Target, a tetratricopeptide repeat protein from Methanomicrobiales: MQKKIMSISPDAQYFFRLALDAEAGENPQSVLEYFDRAIAMEPAYASAWNEKANFLDQMGELDMALVCYDRALTIDPNAAEAWFNKGLTLKKMGRDEDAVSCINRGIELAIG

Starting nanobody (VHH), numbered sequentially along the chain: EVQLVESGGGLVQAGGSLRLSCVASGITISTNVMAWYRQPPGNERDWVATIPSDGTEYADSVKGRFTVSRDNAKNTLYLQMNSLEPEDTATYYCWDTKYDIWGQGTLVTVSS

Predicted structure:
């Protein structure tokens, strides 16, 4: 394995966890701020970008969700869930051809 | 068009001070989680500081020497750098984590 070990800092993980916990009861701005604090410390935190995108999609902020999915996929192009979720967001936006491409990519990666 | 533009970089003697500015246009940054990063010559970008809606966080290497602030009336983020060391030589970037927008960077060179 040639990979340089790129561990996520404990502080970034802490804010990521706070974001996930806050989804249950806090206002959307607090949730987004916790994701953003994690991301600010670790721009390569693919899970944080993906979960921020999922939350933005749930809040109806579809363009911003796509930005976040794209960042997650730049970091980890093999993240099947992120491809699939990006595709679902694109479908909500009426971008059917792009949506199908992303969903098929996600399925392809999940089947392996 | 959305932009972040850094300025204030230059050549400074060790022990000196500089203040960097990051002016935002096309978006309001007053409540966004903003960050400063730096890229030393031939190296990857390193986290310097994060300014969320409340509080600030700093990399250990700059604590006590660097201060982040913002001026919401001017839609501007600042990085005050004191007691500069040659190791602080880098291109400094501001980053809006909400919109995932980076500035073009401003070069700081600290001579011994």

Binding has not been measured; all structures and effects described here are computational predictions.

## Round 1: S53K+D100L

With S53K+D100L, predicted binding falls sharply relative to the starting design, which remains the reference until a variant improves on it. Binder Ser53 in CDR2 originally hydrogen-bonds to target Glu33, and Asp100 in CDR3 forms a salt bridge with target Arg71. Leucine cannot form that bridge, but the variant has no reliable pose and either mutation could be responsible.

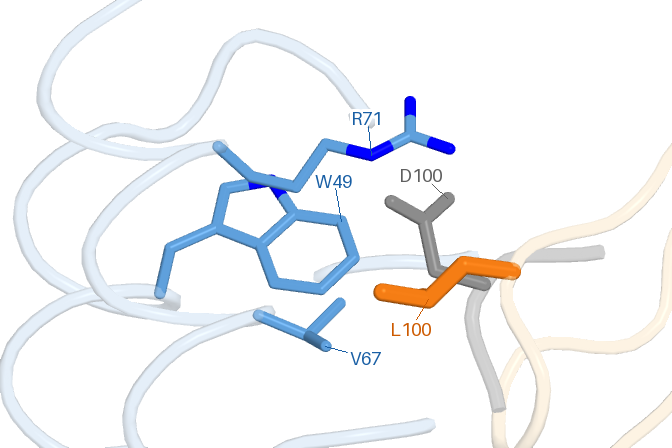
D100L beside target Trp49, Val67 and Arg71, with the old side chain gray, the new one orange and target residues blue. Dashes in these pictures mark polar contacts in a single prediction; the text counts only contacts that most of the models share.

## Round 2: T97Q+Y99D

One would expect T97Q+Y99D to bind far more weakly than the reference. In the reference CDR3, Thr97 rests against target Asp36 and Ala40, and Tyr99 against target Met64. The variant cannot be placed confidently; a longer polar residue and a carboxylate may suit these packing roles poorly.

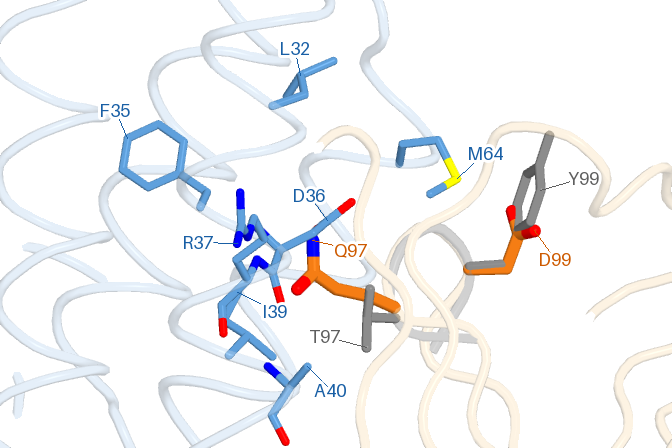
T97Q+Y99D overlaid on the reference pose, near target Asp36, Ala40 and Met64.

## Round 3: V33R+S53R

V33R+S53R is predicted to be very harmful to binding. Binder Val33 in CDR1 sits against Glu33, Asp36 and Arg37 of a target helix. Although arginines could complement the two acids, no convincing complex emerges, perhaps because they are too bulky to replace valine and serine.

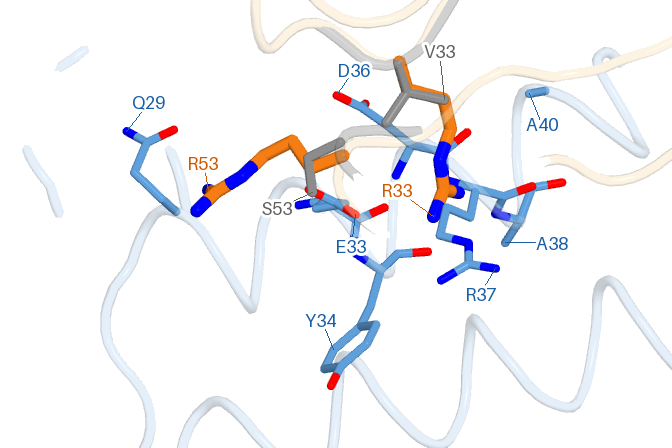
V33R+S53R overlaid on the reference pose, near target Glu33, Asp36 and Arg37.

## Round 4: P52D

The modelled P52D complex is much less tight than the reference. Binder Pro52 in CDR2 lies against target Arg37, and replacing it leaves the binding mode unresolved. Despite the nearby positive charge, this site may need compact nonpolar contact more than a carboxylate.

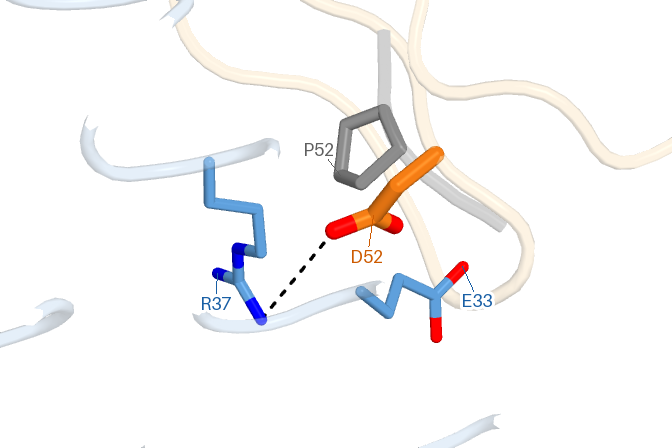
P52D beside target Glu33 and Arg37.

## Round 5: S53N

If S53N is introduced, predicted binding goes down. Binder Ser53 makes backbone and side-chain hydrogen bonds to target Glu33, whereas Asn53 only grazes it. That loss probably outweighs new framework contacts, between binder Tyr37 and target Ala40 and between binder Glu44 and target Lys4.

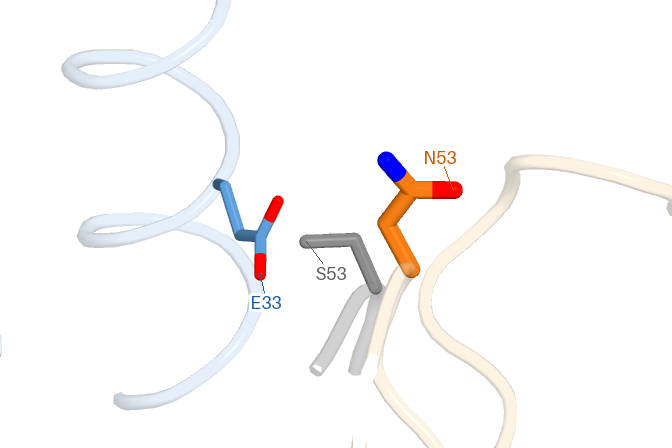
S53N beside target Glu33.

## Round 6: V33N

V33N is expected to bind much more weakly than the reference, and it yields no dependable pose. Asparagine is close to valine in size, so the likely problem is a polar amide where the binder presses against target Glu33, Asp36 and Arg37.

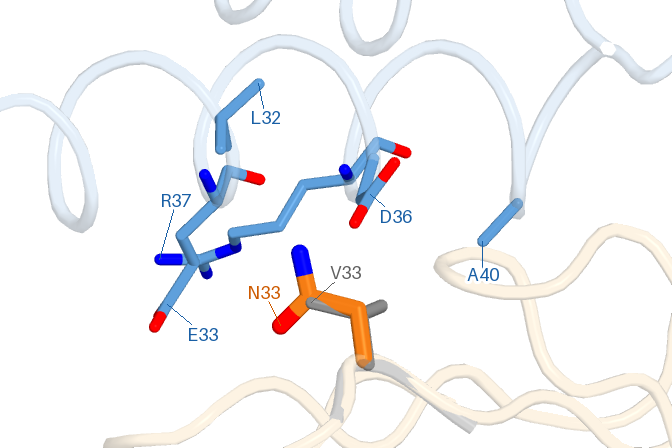
V33N overlaid on the reference pose, near target Glu33, Asp36 and Arg37.

## Round 7: E57R

For predicted binding, E57R is severely detrimental. Binder Glu57 in CDR2 contacts target Phe15 and forms a salt bridge with target Arg37. Reversing the charge would turn attraction into repulsion, which plausibly explains why the variant finds no clear placement.

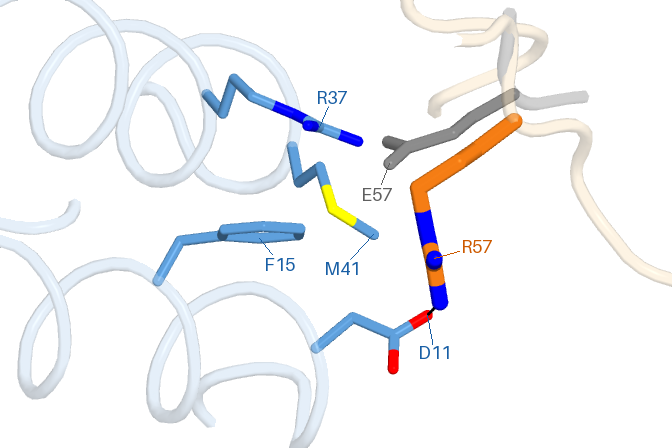
E57R beside target Phe15, Arg37 and Met41.

## Round 8: T97Y+K98H

The T97Y+K98H complex is computed to be far weaker than the reference, and its geometry is uncertain. Binder Lys98 only brushes the target, while Thr97 fits against the helix and makes a backbone hydrogen bond to target Lys52. Crowding by tyrosine is a reasonable suspicion, although the two effects are not separated.

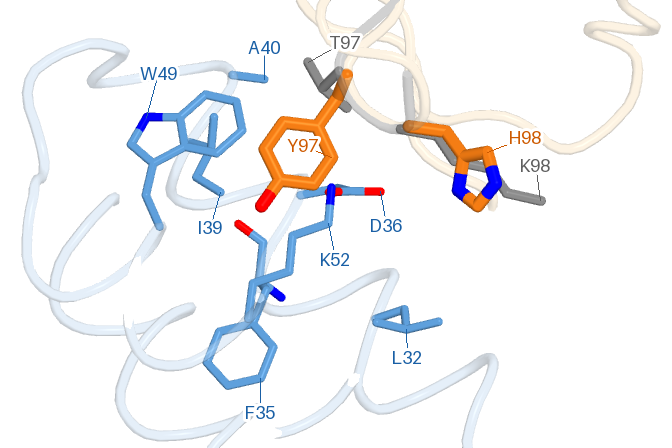
T97Y+K98H overlaid on the reference pose, near target Asp36, Ile39, Ala40 and Lys52.

## Round 9: S53P+T97I

With S53P+T97I, predicted binding goes up, and this variant becomes the reference. Binder Pro53 trades hydrogen bonds to target Glu33 for packing, while Ile97 keeps contact with target Asp36 and Ala40 and also reaches Ile39. The backbone bond to target Lys52 and the contact of binder Tyr99 with target Met64 are absent in this model. Added hydrophobic contact, a stiffer CDR2 or both may compensate.

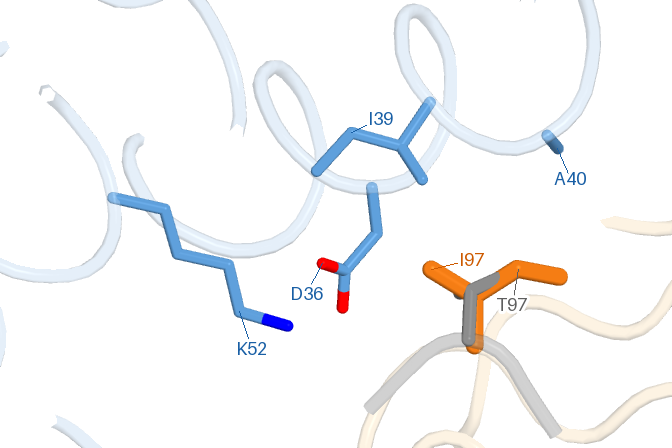
T97I beside target Asp36, Ile39, Ala40 and Lys52.

## Round 10: W95I

One would expect W95I to bind far more weakly than the new reference. Binder Trp95 in CDR3 spans a hydrophobic patch formed by target Ile39, Ala40, Pro43 and Trp49. Isoleucine is probably too small to cover it, and no trustworthy pose results.

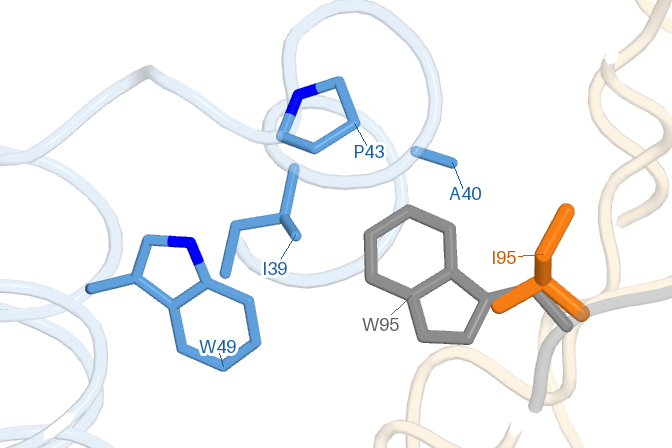
W95I beside target Ile39, Ala40, Pro43 and Trp49.

## Round 11: T50A+I97F

T50A+I97F is very damaging to modelled binding, leaving no well-defined complex. Binder Thr50 in CDR2 and Ile97 both touch target Ala40 in the reference. Alanine could leave a gap there, or phenylalanine could overfill the space.

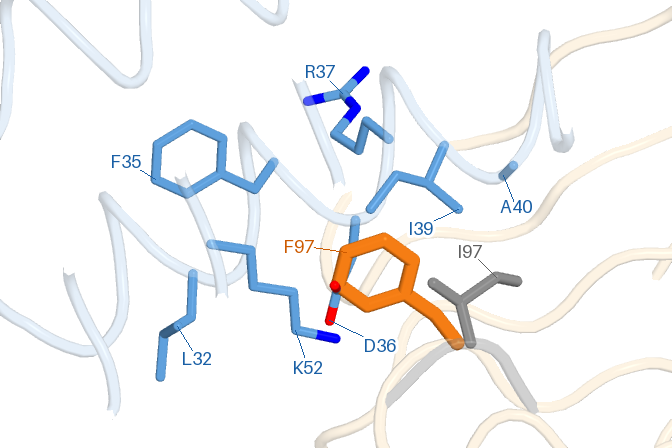
I97F overlaid on the reference pose, near target Asp36, Ile39 and Ala40.

## Round 12: E57D+K98Y

The E57D+K98Y complex is predicted to be tighter than the reference, and both mutations are carried forward. Binder Asp57 preserves the salt bridge to target Arg37 but here loses contact with target Phe15. Binder Tyr98 meets target Met64, as Lys98 does in the outgoing reference. An aromatic ring may suit methionine better, but the contacts do not establish which mutation helps.

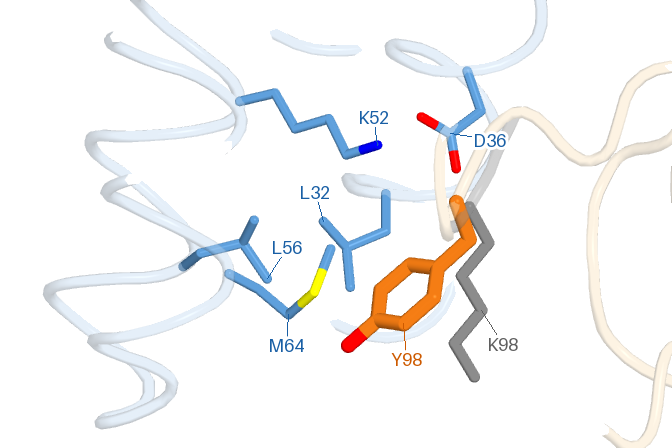
K98Y beside target Lys52, Leu56 and Met64.

## Round 13: D100N

If D100N is made, predicted binding drops steeply. Binder Asn100 still lies against target Trp49 but loses the salt bridge to target Arg71, and binder Tyr37 no longer packs against target Ala40. Since asparagine nearly matches aspartate in shape, the missing charge is the likely cause.

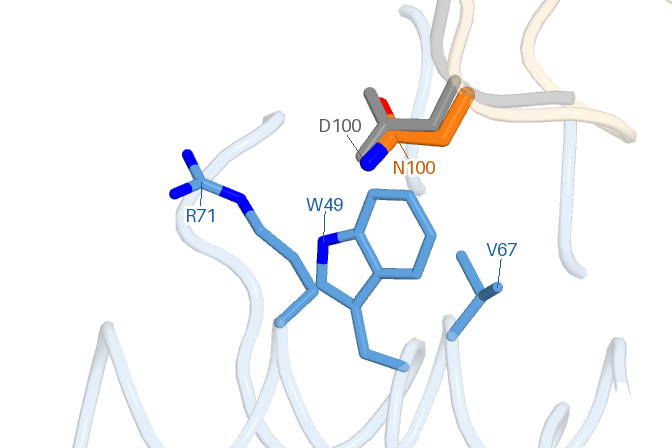
D100N beside target Trp49, Val67 and Arg71.

## Round 14: V33P+D100Y

V33P+D100Y is expected to bind much more weakly than the reference and cannot be positioned reliably. Tyrosine removes the binder's charge opposite target Arg71, while proline may distort CDR1 where Val33 meets the target helix.

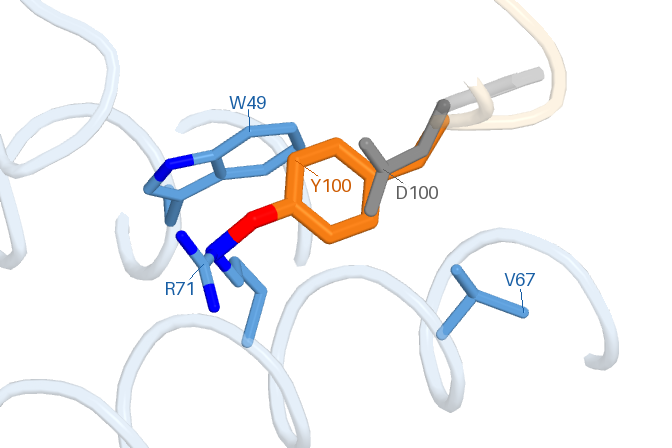
D100Y beside target Trp49, Val67 and Arg71.

## Round 15: D57R+D100Y

For computed binding, D57R+D100Y is highly unfavorable. It removes the binder's acidic partners for both target Arg37 and target Arg71. The lack of a credible pose is consistent with the earlier single mutations at these positions.

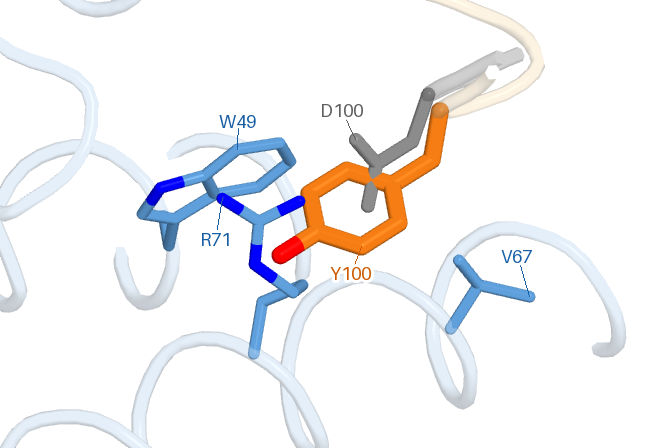
D100Y overlaid on the reference pose, near target Trp49, Val67 and Arg71.

## Round 16: P52A

The modelled P52A complex is tighter than the reference and replaces it. Binder Ala52 retains proline's contact with target Arg37 and adds target Glu33. Nearby, binder Asp54 gains packing and a backbone hydrogen bond to that glutamate, and binder Asp57 reaches target Met41. The smaller residue may let CDR2 settle closer to the helix.

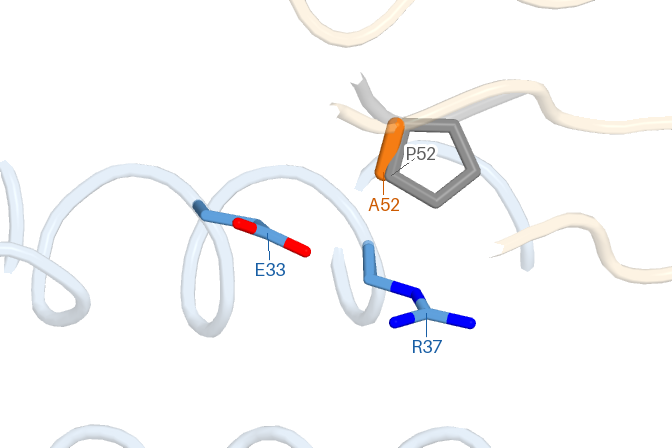
P52A beside target Glu33 and Arg37.

## Round 17: P53D+Y98I

With P53D+Y98I, predicted binding decreases. Binder Asp53 makes a backbone hydrogen bond to target Glu33 but brings a like charge close to it, and Ile98 scarcely reaches target Met64. Binder Ile97 also loses the backbone bond to target Lys52 present in the current reference, and Asp100 its packing against target Trp49. Repulsion and poorer packing may both contribute.

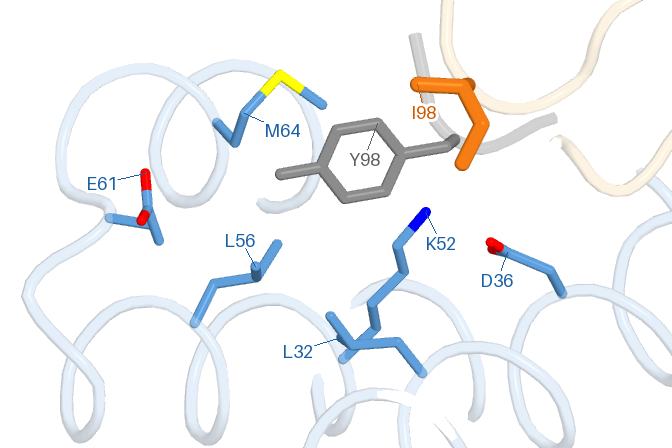
Y98I beside target Asp36, Lys52, Leu56 and Met64.

## Round 18: P53H+D100E

One would expect P53H+D100E to bind far more weakly than the reference. Binder Glu100 keeps the salt bridge to target Arg71 but loses target Trp49. Binder His53 gains a backbone hydrogen bond to target Glu33, while binder Asp54 disengages from that residue and Val33 from target Arg37. Conserving the bridge is apparently insufficient when the surrounding fit changes.

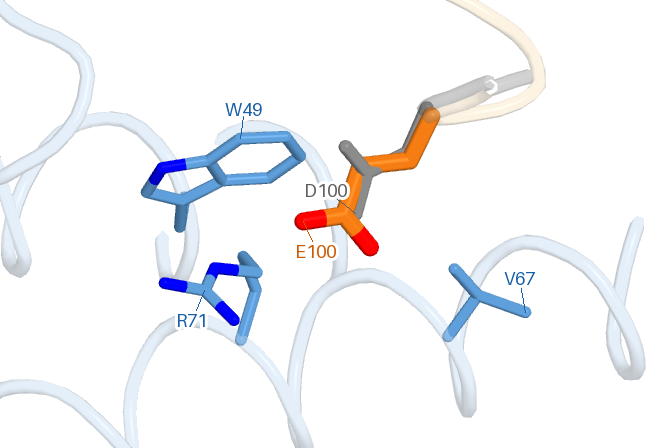
D100E beside target Trp49, Val67 and Arg71.

## Round 19: D54S+Y99N

D54S+Y99N is predicted to harm binding greatly. In the reference, binder Asp54 engages target Glu33 and Tyr99 again contacts target Met64; neither replacement holds a persistent contact. The nanobody shifts, and its Ile97 loses the backbone bond to target Lys52. Any relief of repulsion from Glu33 appears too small to compensate.

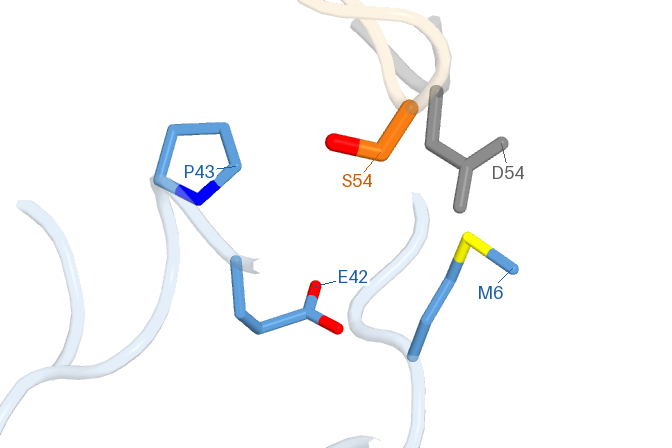
D54S with the reference binder overlaid on the new pose, near target Met6, Glu42 and Pro43.

## Final design and target preferences

The best design is the round 16 variant, carrying P52A+S53P+E57D+T97I+K98Y. Its predicted binding is far better than that of the starting nanobody, and its interface is modelled with moderate confidence.

Final sequence: EVQLVESGGGLVQAGGSLRLSCVASGITISTNVMAWYRQPPGNERDWVATIAPDGTDYADSVKGRFTVSRDNAKNTLYLQMNSLEPEDTATYYCWDIYYDIWGQGTLVTVSS

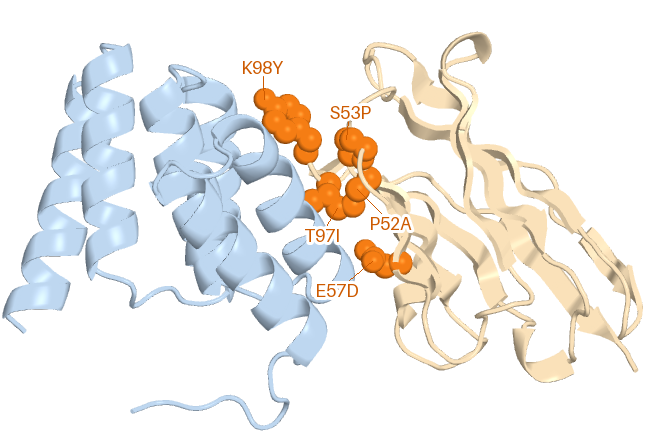
The final complex, with the target pale blue, the binder pale orange and side chains that differ from the start as orange spheres.

The predictions favor a hydrophobic center flanked by salt bridges. Binder Trp95 and Ile97 cover the patch around target Ile39 and Ala40, supported by binder Tyr37, Trp47 and Thr50, while Tyr98 and Tyr99 meet target Met64. Binder position 57 calls for an acid facing target Arg37, and position 100 for aspartate facing target Arg71. Near target Glu33, compact nonpolar binder residues fare best (Val33, Ala52 and Pro53), with Asp54 supplying a backbone hydrogen bond. Among the retained mutations, only P52A shows its benefit in isolation.

The predictions most directly disfavor reversing the charge at binder position 57, neutralizing 100, shrinking Trp95, or placing asparagine at 33 or 53 or aspartate at 52. Paired mutations suggest also avoiding long or bulky side chains at 33 and 53, aromatic rings at 97 and small polar replacements for Tyr99.